# Mutating a minibinder against a PilZ domain-containing protein

Target, a PilZ domain-containing protein: MSGQAVRRRYIRAAPDDNEYVQIDHKLEGDFTFSYAALVVEESPLGGCSIVCLDSVGLEKGSVCRMKVGHMAPLRSEIVWVKVLDEHVVRLGVKFLE

Starting binder: QLSIEDQILEILPILLQLEKEDRLGEDSPRIESLVSRFISKFGKSDDPELKALYEWYEKERKQ

The predicted pose of the binder on its target:
Amino acid sequence: MSGQAVRRRYIRAAPDDNEYVQIDHKLEGDFTFSYAALVVEESPLGGCSIVCLDSVGLEKGSVCRMKVGHMAPLRSEIVWVKVLDEHVVRLGVKFLE
Amino acid sequence: QLSIEDQILEILPILLQLEKEDRLGEDSPRIESLVSRFISKFGKSDDPELKALYEWYEKERKQ
Repeated sequence: MSGQAVRRRYIRAAPDDNEYVQIDHKLEGDFTFSYAALVVEESPLGGCSIVCLDSVGLEKGSVCRMKVGHMAPLRSEIVWVKVLDEHVVRLGVKFLE
Repeated sequence: QLSIEDQILEILPILLQLEKEDRLGEDSPRIESLVSRFISKFGKSDDPELKALYEWYEKERKQ
């Protein structure tokens, strides 16, 4: 079975180079990631939404650093959380730098 | 620490299952697009784990 139906629903909003996010809970020091995420949607107002494992432990109001694709790490705030499954969440992210 | 690929291998099958069960609601179009983009990349990869995910995804779509 082809993925033609799925591919025909494809949306061009997300840039190809920004598909991966690395998350570092530390706000200072060398950037090291504990979690990765996938970009769902970018916002023209300086943010994005991502999906990641619920074990990331980020809540609305949490602040961390995120490296989106090949970009330098940015201080980031979680502005909403949507639970998709017991193990996967979608997070709304606002970049603070 | 799990690599980006290892964490993706944990996330993407869950998203695919939610899509098959019609549990994504308003998130469905964006999540389907995301899954499609990553699966297309995995089909071209030399990494055996990523190729296995691609093959699993192709089988699951046919059901």

All structures here are computed, so every effect on binding is a prediction rather than a measurement.

## Trial 1

F42Y adds a hydroxyl to the binder's Phe42, a helix 2 residue with no stable target contact. The variant is superior by the score and becomes the incumbent. Tyr42 has no stable contact either, although binder Leu15 now meets target Val51. Any benefit seems indirect.

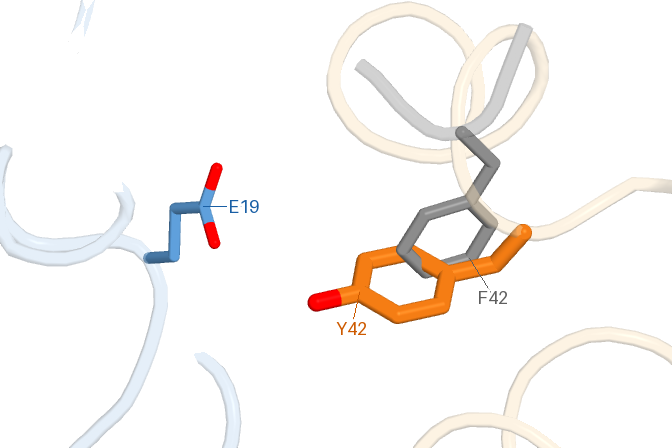
F42Y near target Glu19, with the old side chain gray, the new one orange and the target's residues blue. Dashes in these pictures mark polar contacts in a single prediction; the text counts only contacts that most of the models share.

## Trial 2

In helix 1, I11T replaces an isoleucine resting against target Leu38, Cys52 and Leu53. This is expected to hurt. Of those partners, threonine keeps only Leu38. Despite contacts gained elsewhere, the smaller, more polar side chain probably covers this hydrophobic patch too poorly.

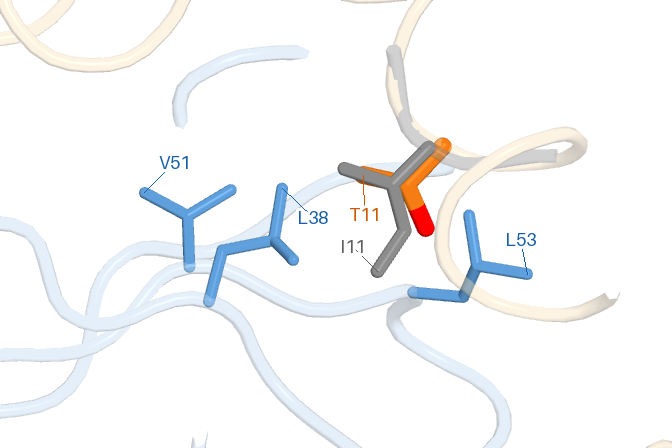
I11T beside target Leu38, Val51 and Leu53, with the old binder overlaid on the new pose.

## Trial 3

L15N/R30A alters Leu15 in helix 1, which touches target Val51, and Arg30 in helix 2, which lies against target Val40 and forms a salt bridge with Glu41. The pair is far inferior by the score, and the binder cannot be placed reliably. Lost hydrophobic contact, lost charge pairing or both could be responsible.

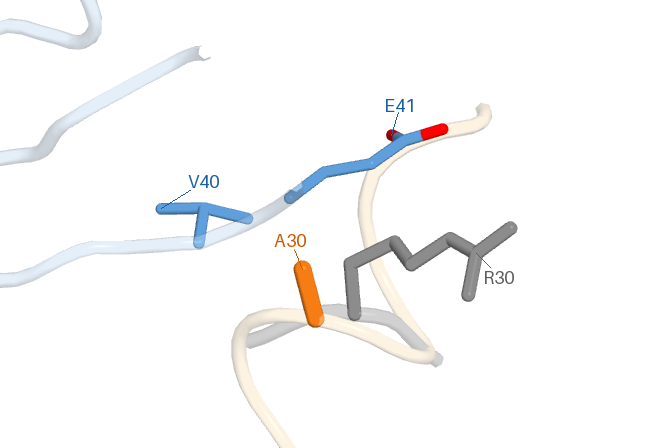
R30A beside target Val40 and Glu41, with the variant overlaid on the incumbent's pose.

## Trial 4

I31Q puts an amide in helix 2, where isoleucine contacts target Val40. The mutation is expected to hurt badly. No dependable binding arrangement emerges, which suggests that the valine needs a nonpolar partner here.

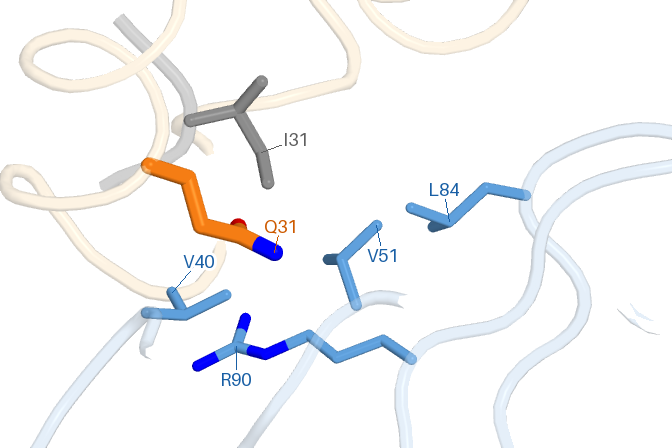
I31Q overlaid on the incumbent's pose, among target Val40, Val51, Leu84 and Arg90.

## Trial 5

I14R/L18Y/R23K/F38K spans two helices and the loop between them. Binder Ile14 touches target Asp85 and Val88, while binder Leu18 touches Leu84 and Asp85. The loop's Arg23 pairs with that same aspartate, and binder Phe38 lies against target Glu19 and Leu38.

By the score, the variant is far inferior. Arg14 contacts target His87 and Val88, Tyr18 hydrogen-bonds to target Asp85, and Lys38 pairs with target Asp17 and Glu19. However, Lys23 loses its salt bridge, as does binder Glu26 with target Lys82. The new polar contacts may not repay these losses and the reduced hydrophobic surface.

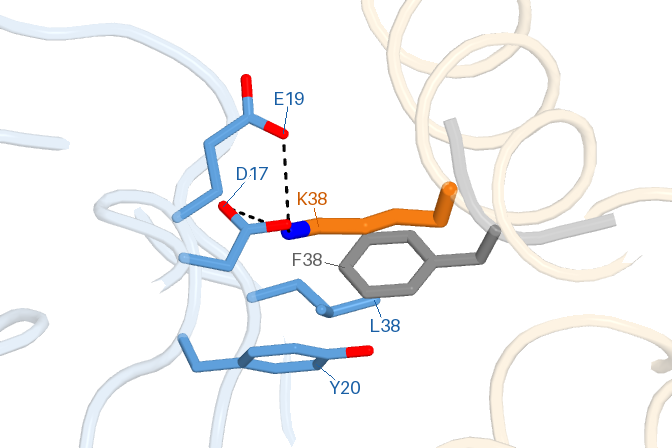
F38K with target Asp17, Glu19, Tyr20 and Leu38.

## Trial 6

I14M/L15E/R23Y/R30M changes the isoleucine beside target Asp85 and Val88, the leucine on target Val51, and the arginines paired with target Asp85 and Glu41. The combination is expected to hurt greatly, and the binder's position becomes uncertain. Plausible causes are a charge facing nonpolar Val51 and the removal of both arginines from acidic partners.

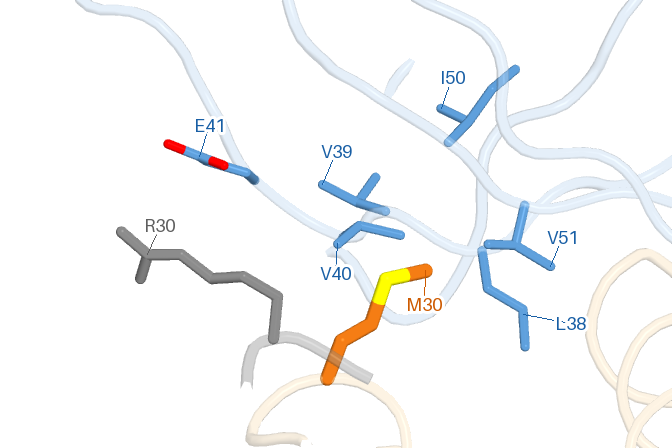
R30M overlaid on the incumbent's pose, near target Val39, Val40 and Glu41.

## Trial 7

I4A/E10D/R30Y/Y42I shortens two helix 1 residues: Ile4, which contacts target Tyr20, Phe33 and Ala36, and Glu10, which contacts target Leu53. It also replaces the arginine paired with target Glu41 and the binder's noncontacting Tyr42.

The result is inferior by the score. Ala4 no longer reaches Ala36, and Asp10 and Ile42 have no stable partners. Tyr30 lies against target Val40, Glu41 and Arg90 but cannot form a salt bridge. Thinner packing and the missing charge may both contribute.

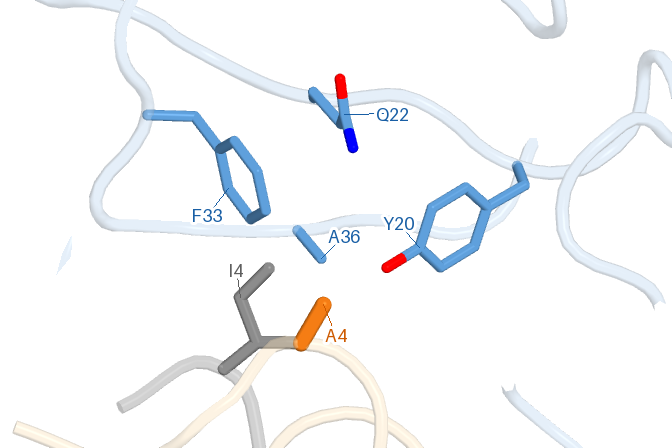
I4A with target Tyr20, Gln22, Phe33 and Ala36.

## Trial 8

L34E introduces an acid in helix 2, where leucine meets target Leu38. It proves far inferior by the score. Glu34 touches target Val40 instead, binder Arg37 loses a hydrogen bond to the backbone of target Val39, and binder Glu26 parts from target Lys82. A carboxylate is probably costly to bury on this nonpolar strand.

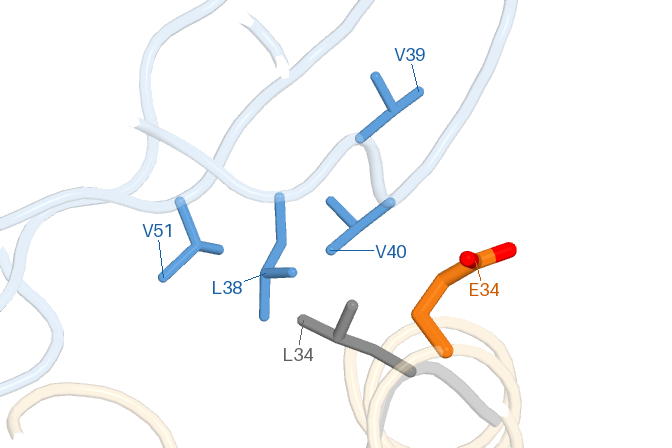
L34E with target Leu38, Val39, Val40 and Val51.

## Trial 9

L34F exchanges the same leucine on target Leu38 for an aromatic residue. This is expected to hurt severely. Phe34 contacts target Val39 and Val40 instead, and the same links from binder Glu26 and Arg37 disappear. Hydrophobicity alone appears insufficient, and the ring may be too bulky for the space.

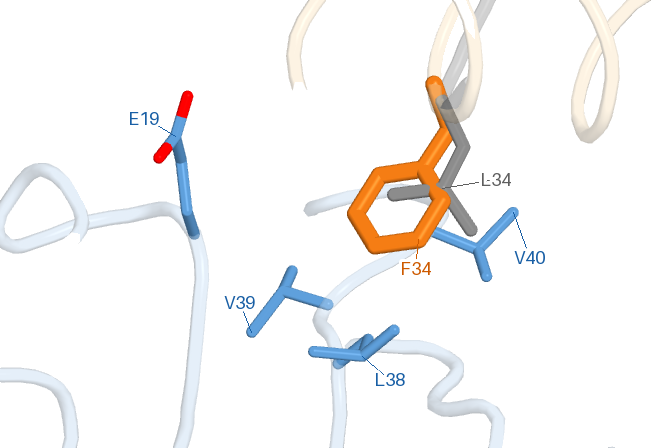
L34F near target Glu19, Leu38, Val39 and Val40, with the old binder overlaid on the new pose.

## Trial 10

Q1A/I4V/L34T/Y42F changes the terminal glutamine that grazes target Ser34, the isoleucine beside target Tyr20 and Phe33, the leucine on target Leu38, and the binder's noncontacting Tyr42. The set is inferior by the score.

Ala1 has no stable contact, Val4 keeps its partners and adds target Gln22, and Phe42 only brushes target Ala13. Thr34 touches target Leu38 and Val40 and hydrogen-bonds to the Val39 backbone, while binder Arg37 loses its bond there. These contacts do not clearly explain the decline.

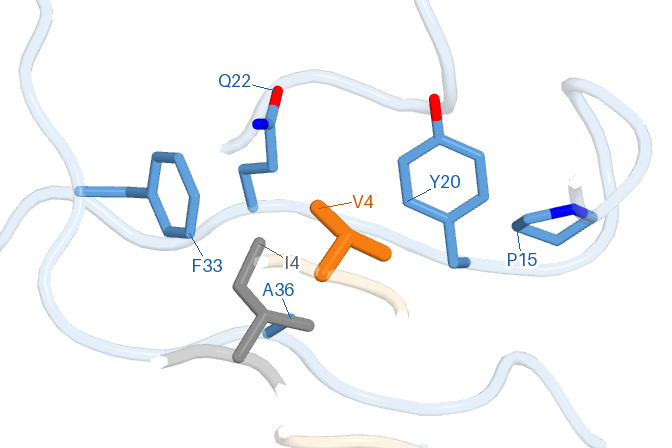
I4V with target Pro15, Tyr20, Gln22, Phe33 and Ala36.

## Trial 11

L50Q/Y57W alters two helix 3 residues, neither in lasting contact with the target. The pair is expected to help and joins F42Y in the incumbent. Gln50 lies against target Arg12 and Ala13 and hydrogen-bonds to the latter's backbone, while binder Asp6 gains a salt bridge to Arg12. Trp57 makes no stable contact. Engaging this target loop is a likely benefit, although neither mutation is tested alone.

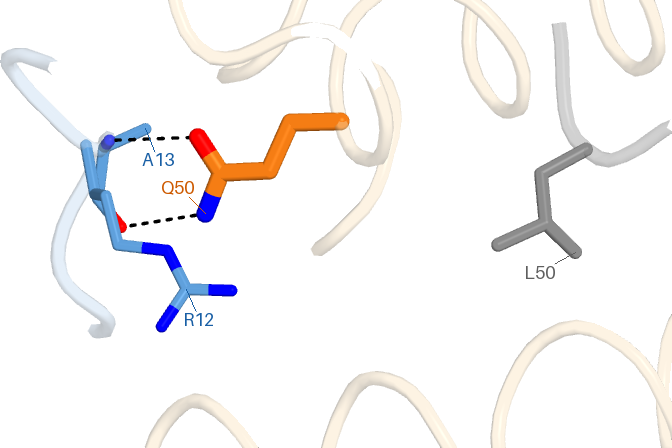
L50Q beside target Arg12 and Ala13, with the old binder overlaid on the new pose.

## Trial 12

I11A/R30E/Y42D/S45D acts on the new incumbent. There, binder Ile11 contacts target Leu38 and Leu53, Arg30 pairs with target Glu41, Tyr42 touches target Ala13, and loop residue Ser45 hydrogen-bonds to the backbone of target Ile11.

The variant is far inferior by the score and has no trustworthy placement. Alanine probably leaves the hydrophobic patch underfilled, and Glu30 may repel target Glu41, but the four effects cannot be separated.

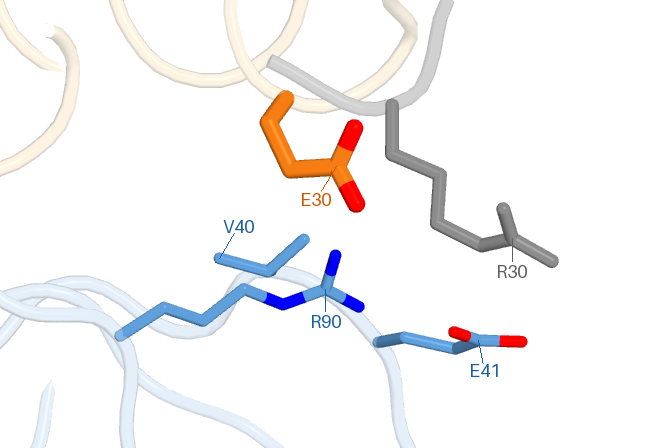
R30E overlaid on the incumbent's pose, with target Val40, Glu41 and Arg90.

## Trial 13

L34A trims the helix 2 leucine, which now touches target Leu38 and Val40. The change is expected to hurt. Alanine keeps both neighbors but presumably fills less space, and helix 1 contacts rearrange, breaking the salt bridge to target Arg12. Together with the glutamate and phenylalanine results, this suggests a preference for a medium-sized aliphatic side chain.

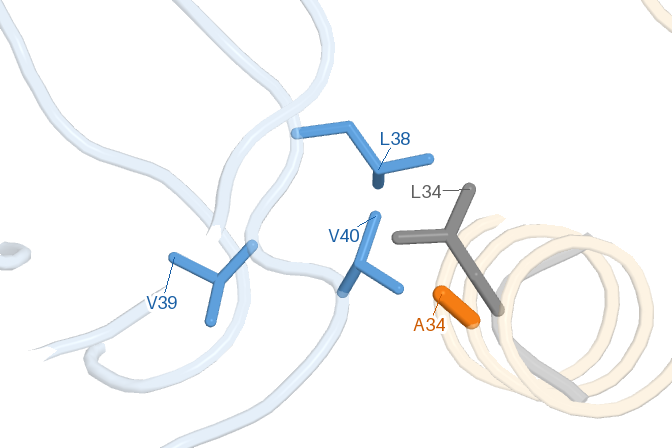
L34A with target Leu38, Val39 and Val40.

## Trial 14

R30A, on its own, removes the arginine that contacts target Val40 and pairs with Glu41, close to the like charge of target Arg90. By the score it is far inferior. Ala30 touches only Glu41, and the binder shifts on the target. In this incumbent, the arginine's contacts seem to outweigh any repulsion.

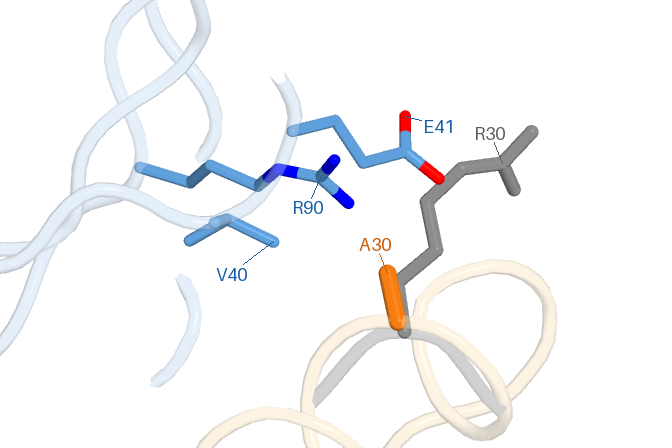
R30A with target Val40, Glu41 and Arg90.

## Trial 15

Q7Y/E10F/R30A/F38Q combines that arginine's removal with three other mutations. In helix 1, Gln7 touches target Tyr35 and hydrogen-bonds to the backbone of Ser34 and Ala36, while Glu10 rests on target Leu53. In helix 2, Phe38 contacts target Pro15, Glu19 and Leu38.

The combination is superior by the score and becomes the incumbent. Tyr7 keeps the Ser34 bond and spreads across target Phe33, Tyr35, Ala36 and Leu53, with Phe10 also against Leu53. Gln38 hydrogen-bonds to target Glu19 and still touches Leu38, while Ala30 touches Glu41. Since R30A alone is expected to hurt greatly, the other mutations apparently compensate, perhaps through broader aromatic packing.

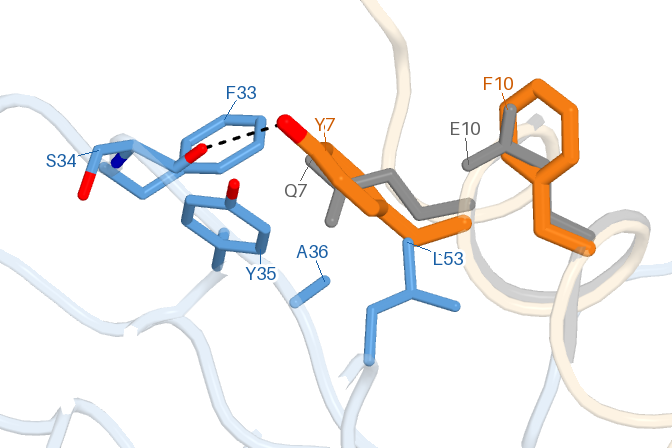
Q7Y/E10F with target Phe33, Ser34, Tyr35, Ala36 and Leu53.

## Trial 16

E5R reverses the charge of a helix 1 glutamate lying against target Arg12. The score is essentially unchanged, so the incumbent stays. Arg5 finds no stable partner, and binder Asp6 and Lys41 lose their salt bridges to target Arg12 and Glu19. Those pairs may matter little, or a new contact between binder Ile8 and target Tyr20 may offset them.

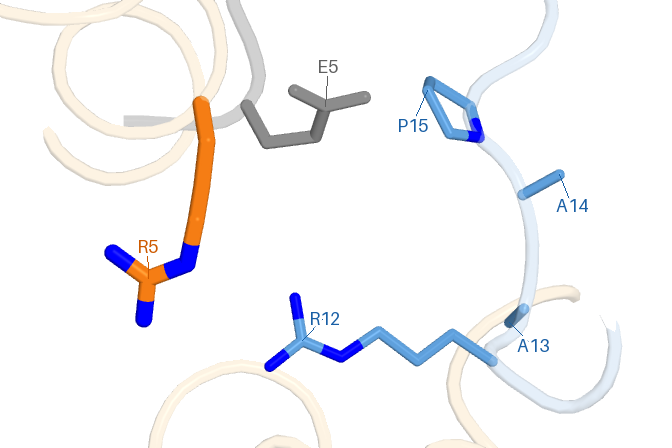
E5R with target Arg12, Ala13, Ala14 and Pro15.

## What the predictions favor

The best design comes from trial 15 and carries Q7Y/E10F/R30A/F38Q/F42Y/L50Q/Y57W. It is far superior to the start by the score, and its interface is confidently predicted.

Final binder: QLSIEDYILFILPILLQLEKEDRLGEDSPAIESLVSRQISKYGKSDDPEQKALYEWWEKERKQ

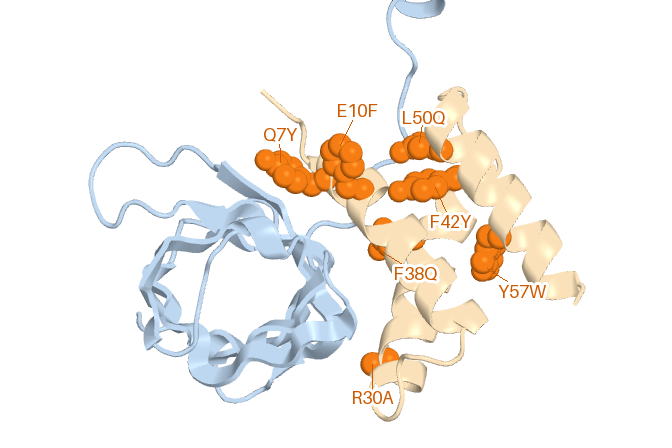
The final complex, with the target pale blue, the binder pale orange and side chains that differ from the start as orange spheres.

The predictions favor a hydrophobic center on the target's strands, with aliphatic residues at binder positions 11, 31 and 34, and probably 15, covering target Leu38, Val40, Val51 and Leu53. Aromatics at binder positions 7 and 10 and glutamine at 38 are favored as a group.

Around that center, the modelled contacts are more polar. Binder Glu26 and Asp27 face target Lys82, Arg37 and Lys41 face target Glu19, and Gln50 bonds to the backbone of target Ala13.

The predictions argue against polar replacements at binder positions 11 and 31, and against acidic, aromatic or very small ones at 34. They also disfavor removing the binder's Arg30 unless other mutations compensate.